Side-chain requirements of a minibinder against a bacterial DUF3127 protein

The site on this bacterial DUF3127 domain-containing protein poses a problem of mixed chemistry. Its strands and loops place aromatic rings among lysines and arginines, so a binder must cover nonpolar surface while accommodating positive charge. All structures and changes in binding described here were predicted by computation, and none was confirmed by measurement.

Target sequence: MQITGKLHAIFETKQITERFQKREFVVETAENPSYPQMVLFQLTGDRCQNIDPYKLGDNVTVEFNVRGREWQSPSGEIKYFNSLDAWTVTSDSDSATEQPTFEAEMPWPENEDVPF

Starting design, a 69-residue minibinder: SDESADEEEIERLQDELWVLIKRLEELMEQDEGGAEAAEIKALKRAIDRQFDRLDEARERLRRRRRRSQ

Here is the predicted structure of the unmutated complex.
């Protein structure tokens, strides 16, 4: 899936375990400027650095997957976990490097080695 | 096929890992004063083991693909 908007917030990378880190960021949607949507994304593992070239106020395109699972706790409570897992962040300033390339980061292929 | 079984195992291990991480994050957010410290530590260990299982499954798939060439 893909969304375009303005970088509204970028949070610090959190080291969750020794082998797993994530970084959250927020994109403000531009479709209706009277009713902006604040959409929270996460980058995981080595992808946490994919936001480093950008700053607040930049217009970016985010490629992401919606991830979700049901989980039943030991007490029998059912919970639903969701995330918007970004794997590519680009902008108009990247057009010089993206237009001729097929080998740029592909949409999230199932067999790619990611932390999860 | 054996390759398809390896791929399905990797997907299952990835899903399980993702759930373990979400559970850990929820506990860390709720934890005040360290009341959940033992469960947090146990989840971190389970996540490390799950990464090991995933590494092993990926290596088995890579070896199988080389042999079938």
């Amino acid at each position: 899936m893909q969304i375009t908007g303005k970088l509204h917030a970028i949070f610090e990378t959190k080291q969750i375990t020794e082998r797993f880190q994530k970084r959250e960021f927020v994109v403000e949607t531009a479709e209706n400027p009277s009713y902006p949507q604040m959409v929270l994304f996460q980058l995981t593992g080595d992808r946490c650095q994919n936001i480093d070239p950008y700053k607040l106020g930049d217009n970016v395109t985010v490629e992401f997957n919606v991830r979700g699972r049901e989980w039943q706790s030991p007490s029998g409570e059912i919970k639903y976990f969701n995330s918007l897992d970004a794997w590519t962040v680009t902008s108009d300033s990247d057009s010089a490097t993206e237009q001729p390339t097929f080998e740029a980061e592909m949409p999230w292929p199932e067999n790619e080695d990611v932390p999860f | 096929s054996d390759e398809s079984a390896d791929e399905e195992e990797i997907e299952r291990l990835q899903d399980e890992l993702w759930v373990l991480i979400k559970r850990l994050e929820e506990l860390m957010e709720q934890d005040e004063g360290g009341a959940e410290a033992a469960e947090i530590k146990a989840l971190k260990r389970a996540i490390d083991r799950q990464f090991d299982r995933l590494d092993e499954a990926r290596e088995r798939l890579r070896r199988r693909r080389r042999r079938s060439q």

In the starting model, the binder's first helix laid W18 across the target's R67, G68, R69, F81, N82 and F116, while the second set F51 against the target's R19, F20 and P115. Acidic binder residues formed salt bridges around these rings. Each variant was made from, and compared with, the best design so far, and edits always refer to binder positions.

(1) K22->N with F51->L was predicted to impair binding. Binder K22 had touched the target's F81, close to the like charge of target K22, and F51 had covered the target's R19, F20 and P115. The variant could not be placed reliably, so lost nonpolar contact is only a possible explanation. Neither edit was kept.

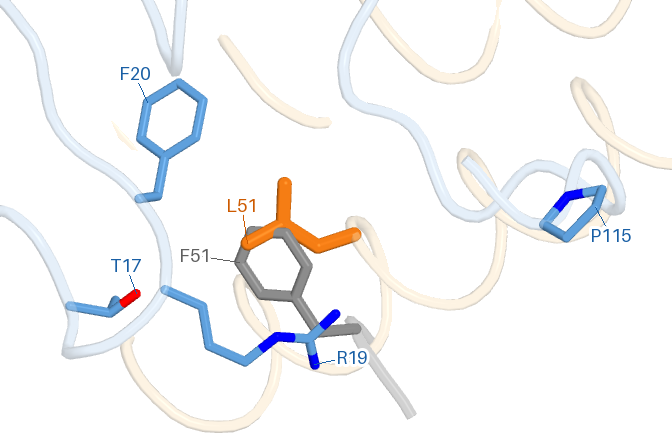
F51->L near target T17, R19, F20 and P115, with the old side chain in gray, the new one in orange and target residues in blue. Here and below, any dashes link polar atoms that lie close in one sampled model; only those that persist from model to model count as bonds in the text.

(2) E25->K with I47->K gave a large predicted loss and was discarded. Binder E25 had paired with target K22, and I47 had rested on target T17. No dependable pose emerged, but a lysine facing another lysine would plausibly repel it, and the second edit put charge into a nonpolar contact.

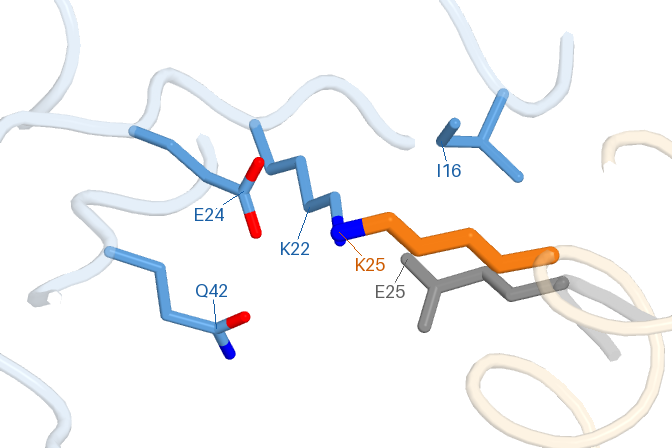
E25->K, overlaid on the earlier design's pose, with target I16, K22, E24 and Q42.

(3) E11->D with D52->Y was computed to be strongly unfavorable and was dropped. Binder E11 had no lasting contact, whereas D52 had formed a salt bridge with target R19. Tyrosine cannot supply that charge, which makes it the likelier cause, although the edits were not separated and the pose was uncertain.

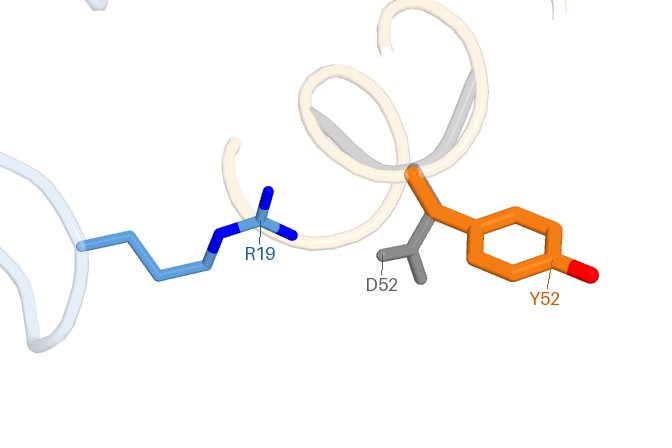
D52->Y, overlaid on the earlier design's pose, with target R19.

(4) R58->K with R62->Y left predicted binding essentially unchanged and was not adopted. Binder R58 had only grazed target V114, and neither R62 nor the replacements held a steady contact. Both positions appeared peripheral in this design, though binder F51 lost touch with target P115.

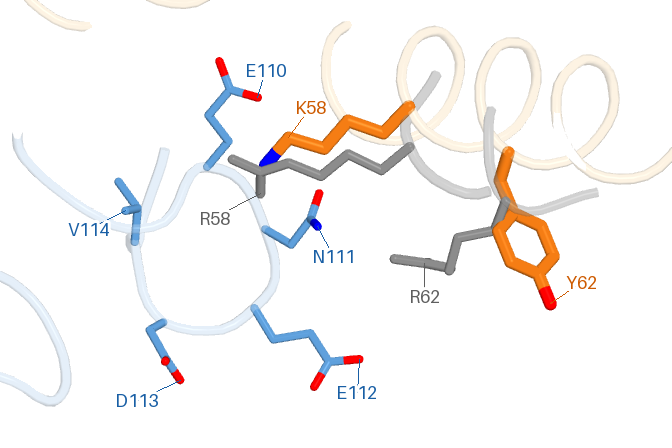
R58->K and R62->Y beside target residues E110 to V114.

(5) E25->R with L54->F was much less likely to bind, by the model, and was set aside. The first edit again put a positive charge opposite target K22, and the second enlarged a residue that had only brushed target P115. Repulsion or crowding could be responsible, but no reliable pose was available to distinguish them.

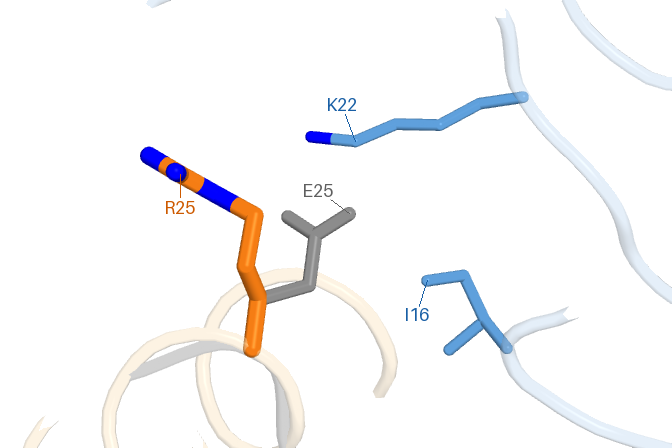
E25->R, overlaid on the earlier design's pose, with target I16 and K22.

(6) Q14->R with L17->I was predicted to stabilize the complex, and both edits were carried forward. Binder Q14 had scarcely reached the target's R67 and F116. R14 lay against F116 and made a backbone hydrogen bond with R67 despite their like charges, while I17 retained leucine's contact with F116. Binder D48 gained hydrogen bonds to target T17 and the backbone of E18 and R19, although D15 lost its bridge to target R67. Both helices may have seated better, but neither edit can be credited alone.

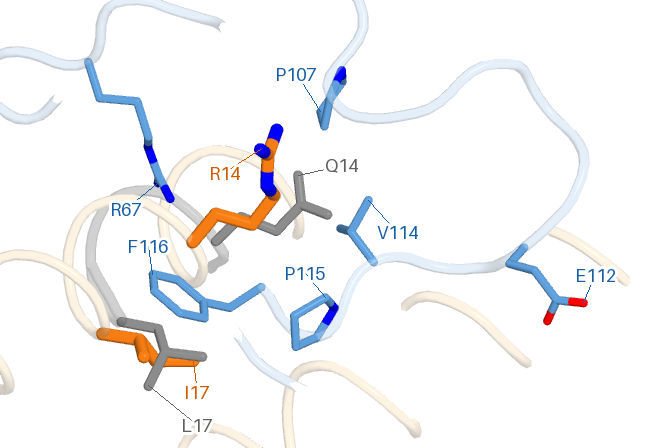
Q14->R and L17->I with target R67, V114, P115 and F116.

(7) K44->M was predicted to destabilize the complex and was rejected. Lysine and methionine both lay against target T17, so the contacts did not explain the difference.

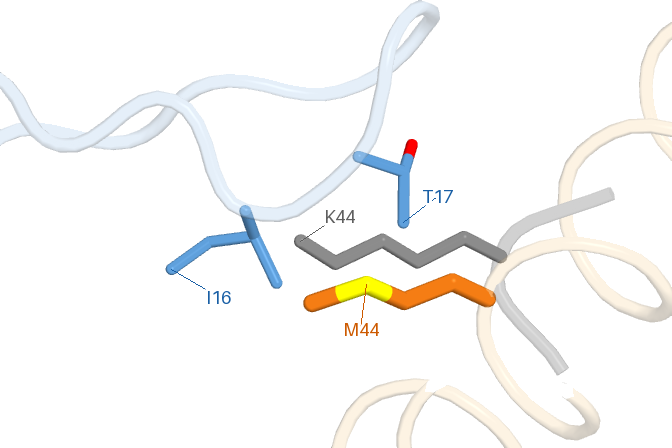
K44->M beside target I16 and T17.

(8) E25->D with F51->Y produced a predicted loss and was not retained. Binder D25 still paired with target K22 and added a bridge to K14. Y51 hydrogen-bonded to the backbone of target P115 but gave up phenylalanine's contacts with F20 and F116, and binder I21 also left F116. The new polar bonds may not have repaid the loss of aromatic packing.

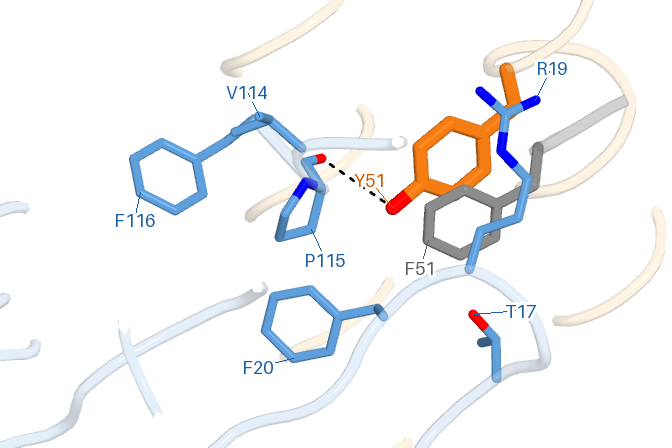
F51->Y among target R19, F20, P115 and F116.

(9) V19->Y was computed to be unfavorable, so valine stayed. Valine had touched the target's R69 and W71, whereas tyrosine touched only W71. Binder E26 lost its bridge to target K79, though R62 gained one to target E112. The ring was probably too bulky to fit as valine had.

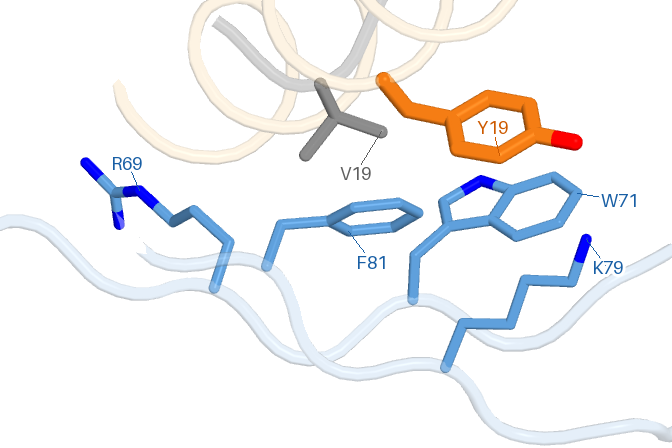
V19->Y with target R69, W71, K79 and F81.

(10) I21->M with E26->Q was predicted to impair binding severely and was abandoned. Binder M21 kept isoleucine's contacts with the target's F20 and F116 and also reached T17. Q26 replaced the salt bridge to target K79 with a hydrogen bond and touched F81. Binder D48 lost its bonds to the backbone of target E18 and R19, suggesting that the second helix had been disturbed.

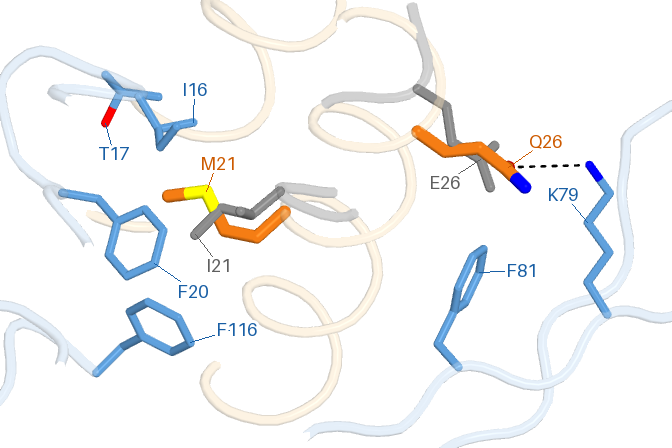
I21->M and E26->Q with target T17, F20, K79, F81 and F116.

(11) V19->I made no appreciable difference to predicted binding and was not taken up. Isoleucine preserved the contacts with the target's R69 and W71. This position apparently had room for a slightly larger branched side chain but gained nothing from it.

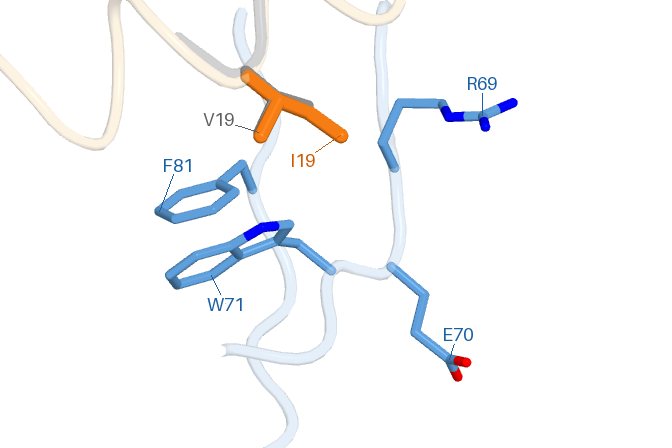
V19->I with target R69, W71 and F81.

(12) R14->D with W18->S was predicted to destabilize the complex greatly, and neither edit survived. Binder D14 only skimmed target R67, and S18 offered a hydrogen bond to R67 in place of tryptophan's broad coverage. The pose shifted, binder I17 and I21 left target F116, and E26 lost target K79. Removing the large ring probably cost the helix an anchor, though D14 may have contributed.

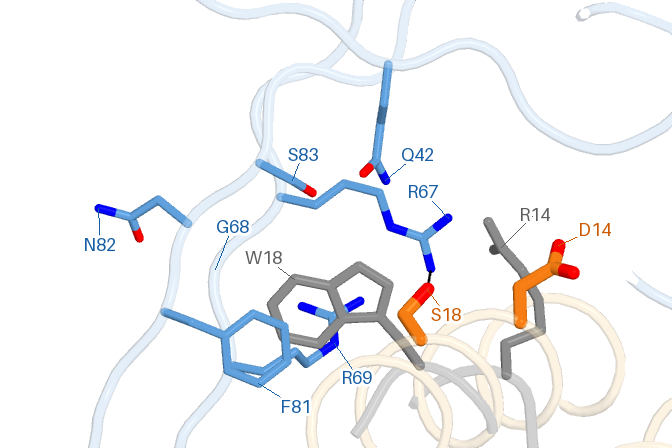
W18->S and R14->D with target R67, G68, R69, F81 and N82.

(13) E26->Q alone was computed to be roughly neutral, and glutamate was retained. The salt bridge to target K79 gave way to faint contacts with K79 and F81, while binder R23 settled against F81. The bridge thus seemed dispensable, implicating I21->M, alone or in combination, in the loss of variant 10.

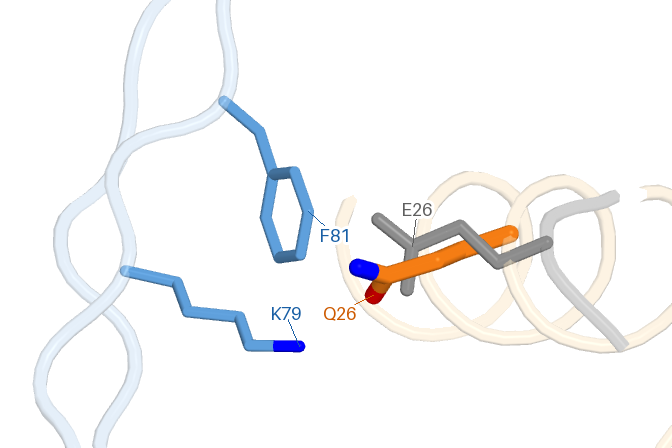
E26->Q beside target K79 and F81.

(14) K44->I with R58->E was less likely to bind, by the model, and was discarded. Binder I44 kept little of lysine's contact with target T17, and E58 lost the hydrogen bond that arginine by then made to the backbone of target V114. Binder D15 and D48 gained bridges to target R67 and R19, respectively, but I21 left target F116. Either edit could have been responsible.

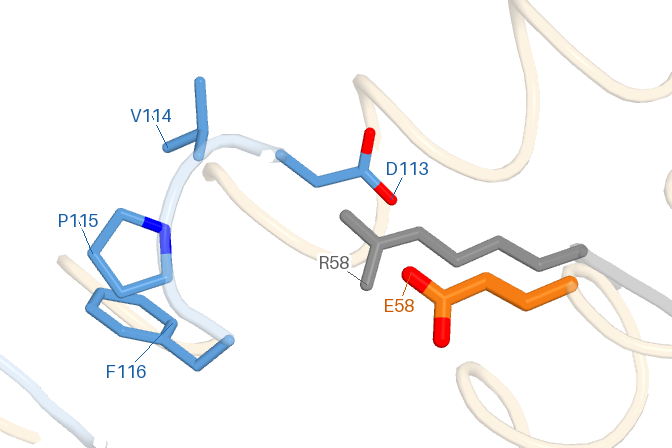
R58->E near target D113, V114, P115 and F116.

(15) E29->A with L43->M yielded a predicted gain, and the variant became the best design so far. Neither position held a steady contact with the target before or after, so the contacts offered no explanation. An effect within the binder, such as alanine's preference for helices, was possible.

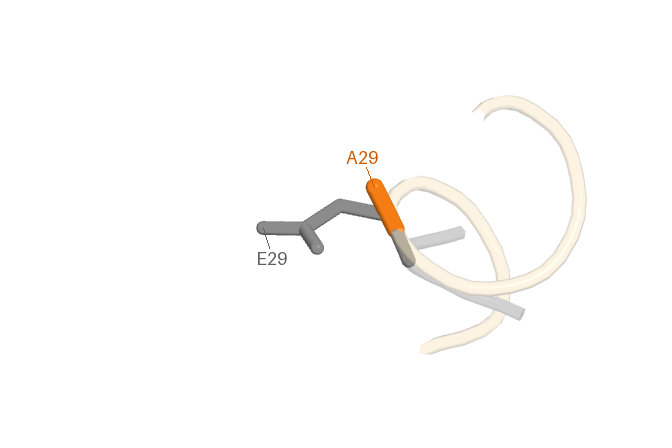
E29->A, with no target residue close enough to be drawn.

(16) I17->V with V19->S was computed to be highly unfavorable and was dropped. Binder V17 touched target F116, which I17 had ceased to do steadily. S19, however, lost target W71 and scarcely reached R69. A small polar side chain probably covered this patch poorly, although the edit was not tested alone.

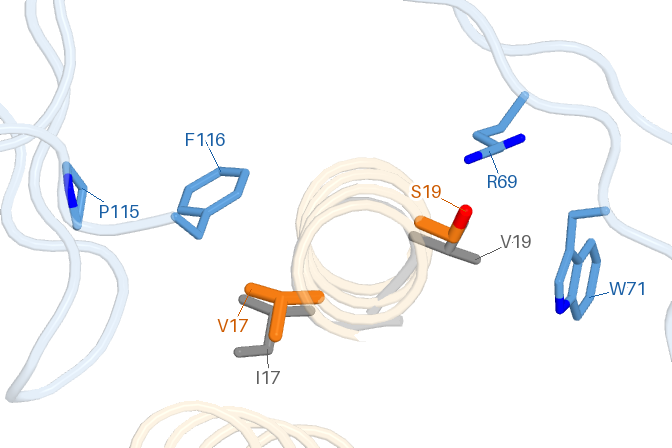
V19->S and I17->V with target R69, W71, P115 and F116.

(17) I17->L with F51->E led to a large predicted loss and was rejected. Binder L17 reached target F116, while E51 formed a salt bridge with target R19 but lost the ring's contacts with F20 and P115. Binder D48 also bridged to R19 but lost hydrogen bonds to target T17 and E18. Extra charge pairing appeared a poor substitute for nonpolar coverage.

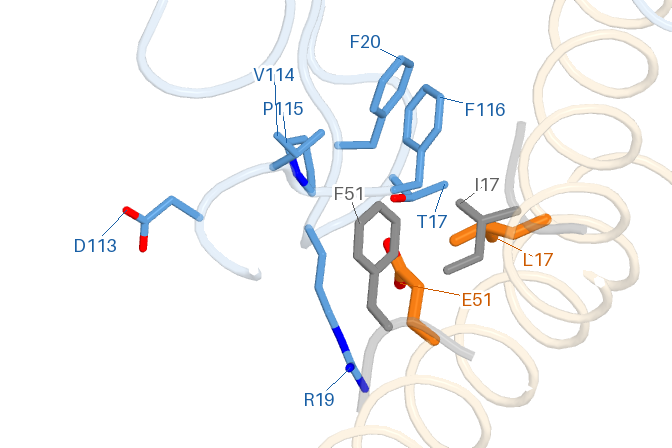
F51->E and I17->L with target R19, F20, P115 and F116.

(18) R14->F with E25->D was predicted to impair binding markedly and was not kept. Binder F14 spread over the target's R67, V114, P115 and F116 but lost the backbone hydrogen bond with R67. D25 paired with the target's K14 and K22 while approaching the like-charged E24. That repulsion or the lost hydrogen bond may have outweighed the added contacts.

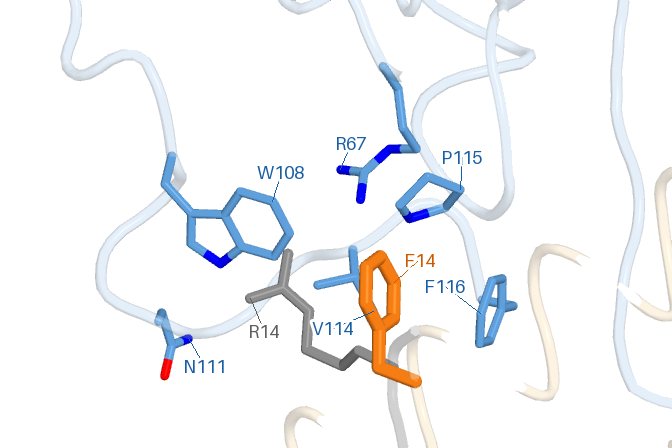
R14->F with target R67, V114, P115 and F116.

(19) W18->F was predicted to improve binding and was carried forward. Phenylalanine kept all of tryptophan's partners and added target S83. Binder V19 now reached target F81, and binder K22 hydrogen-bonded to the backbone of target N82 and no longer lay near target K22. The smaller ring probably allowed the helix to settle more snugly.

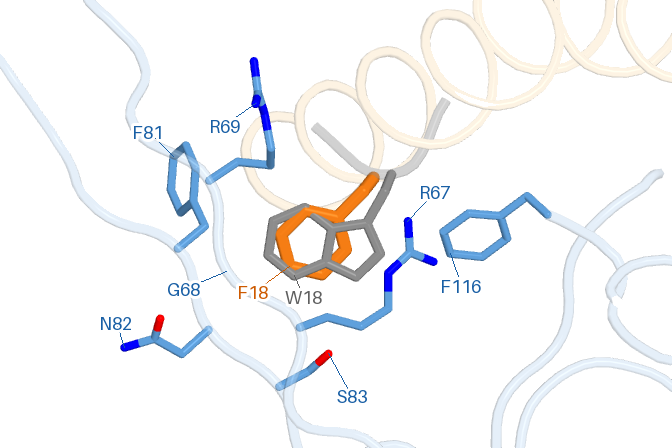
W18->F against target R67, G68, R69, F81, N82, S83 and F116.

The best design overall carried Q14->R, L17->I, W18->F, E29->A and L43->M. It was far more likely to bind than the starting design, by the model, and its interface was predicted with confidence.

Final design: SDESADEEEIERLRDEIFVLIKRLEELMAQDEGGAEAAEIKAMKRAIDRQFDRLDEARERLRRRRRRSQ

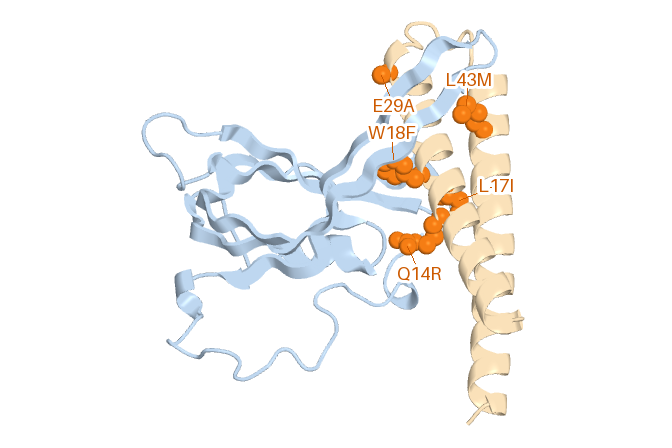
The final complex, with the target in pale blue, the binder in pale orange and side chains that differ from the start as orange spheres.

The predictions favor a binder built around two aromatic anchors. At position 18, phenylalanine is preferred to tryptophan against the target's R67 to R69, F81 to S83 and F116. At 51, phenylalanine covers the target's R19, F20, P115 and F116. Branched aliphatic residues support them: valine or isoleucine at 19 against target R69 and W71, and isoleucine at 21 against target F20 and F116.

Around this core, the predictions favor arginine at 14, introduced together with isoleucine at 17, and lysine at 44 beside target T17. They also favor keeping glutamate at 25 opposite target K22 and aspartates at 48, 52 and 55 near target R19, though these were not tested singly. The charge at 26 appears optional, while alanine at 29 and methionine at 43 helped as a pair without touching the target.

The predictions argue against a bulky ring at 19 and methionine at 44. Less certainly, because the edits came in pairs, they disfavor positive charge or a shorter acid at 25, methionine at 21, serine at 18 or 19, and trading the phenylalanine at 51 for a smaller or more polar side chain.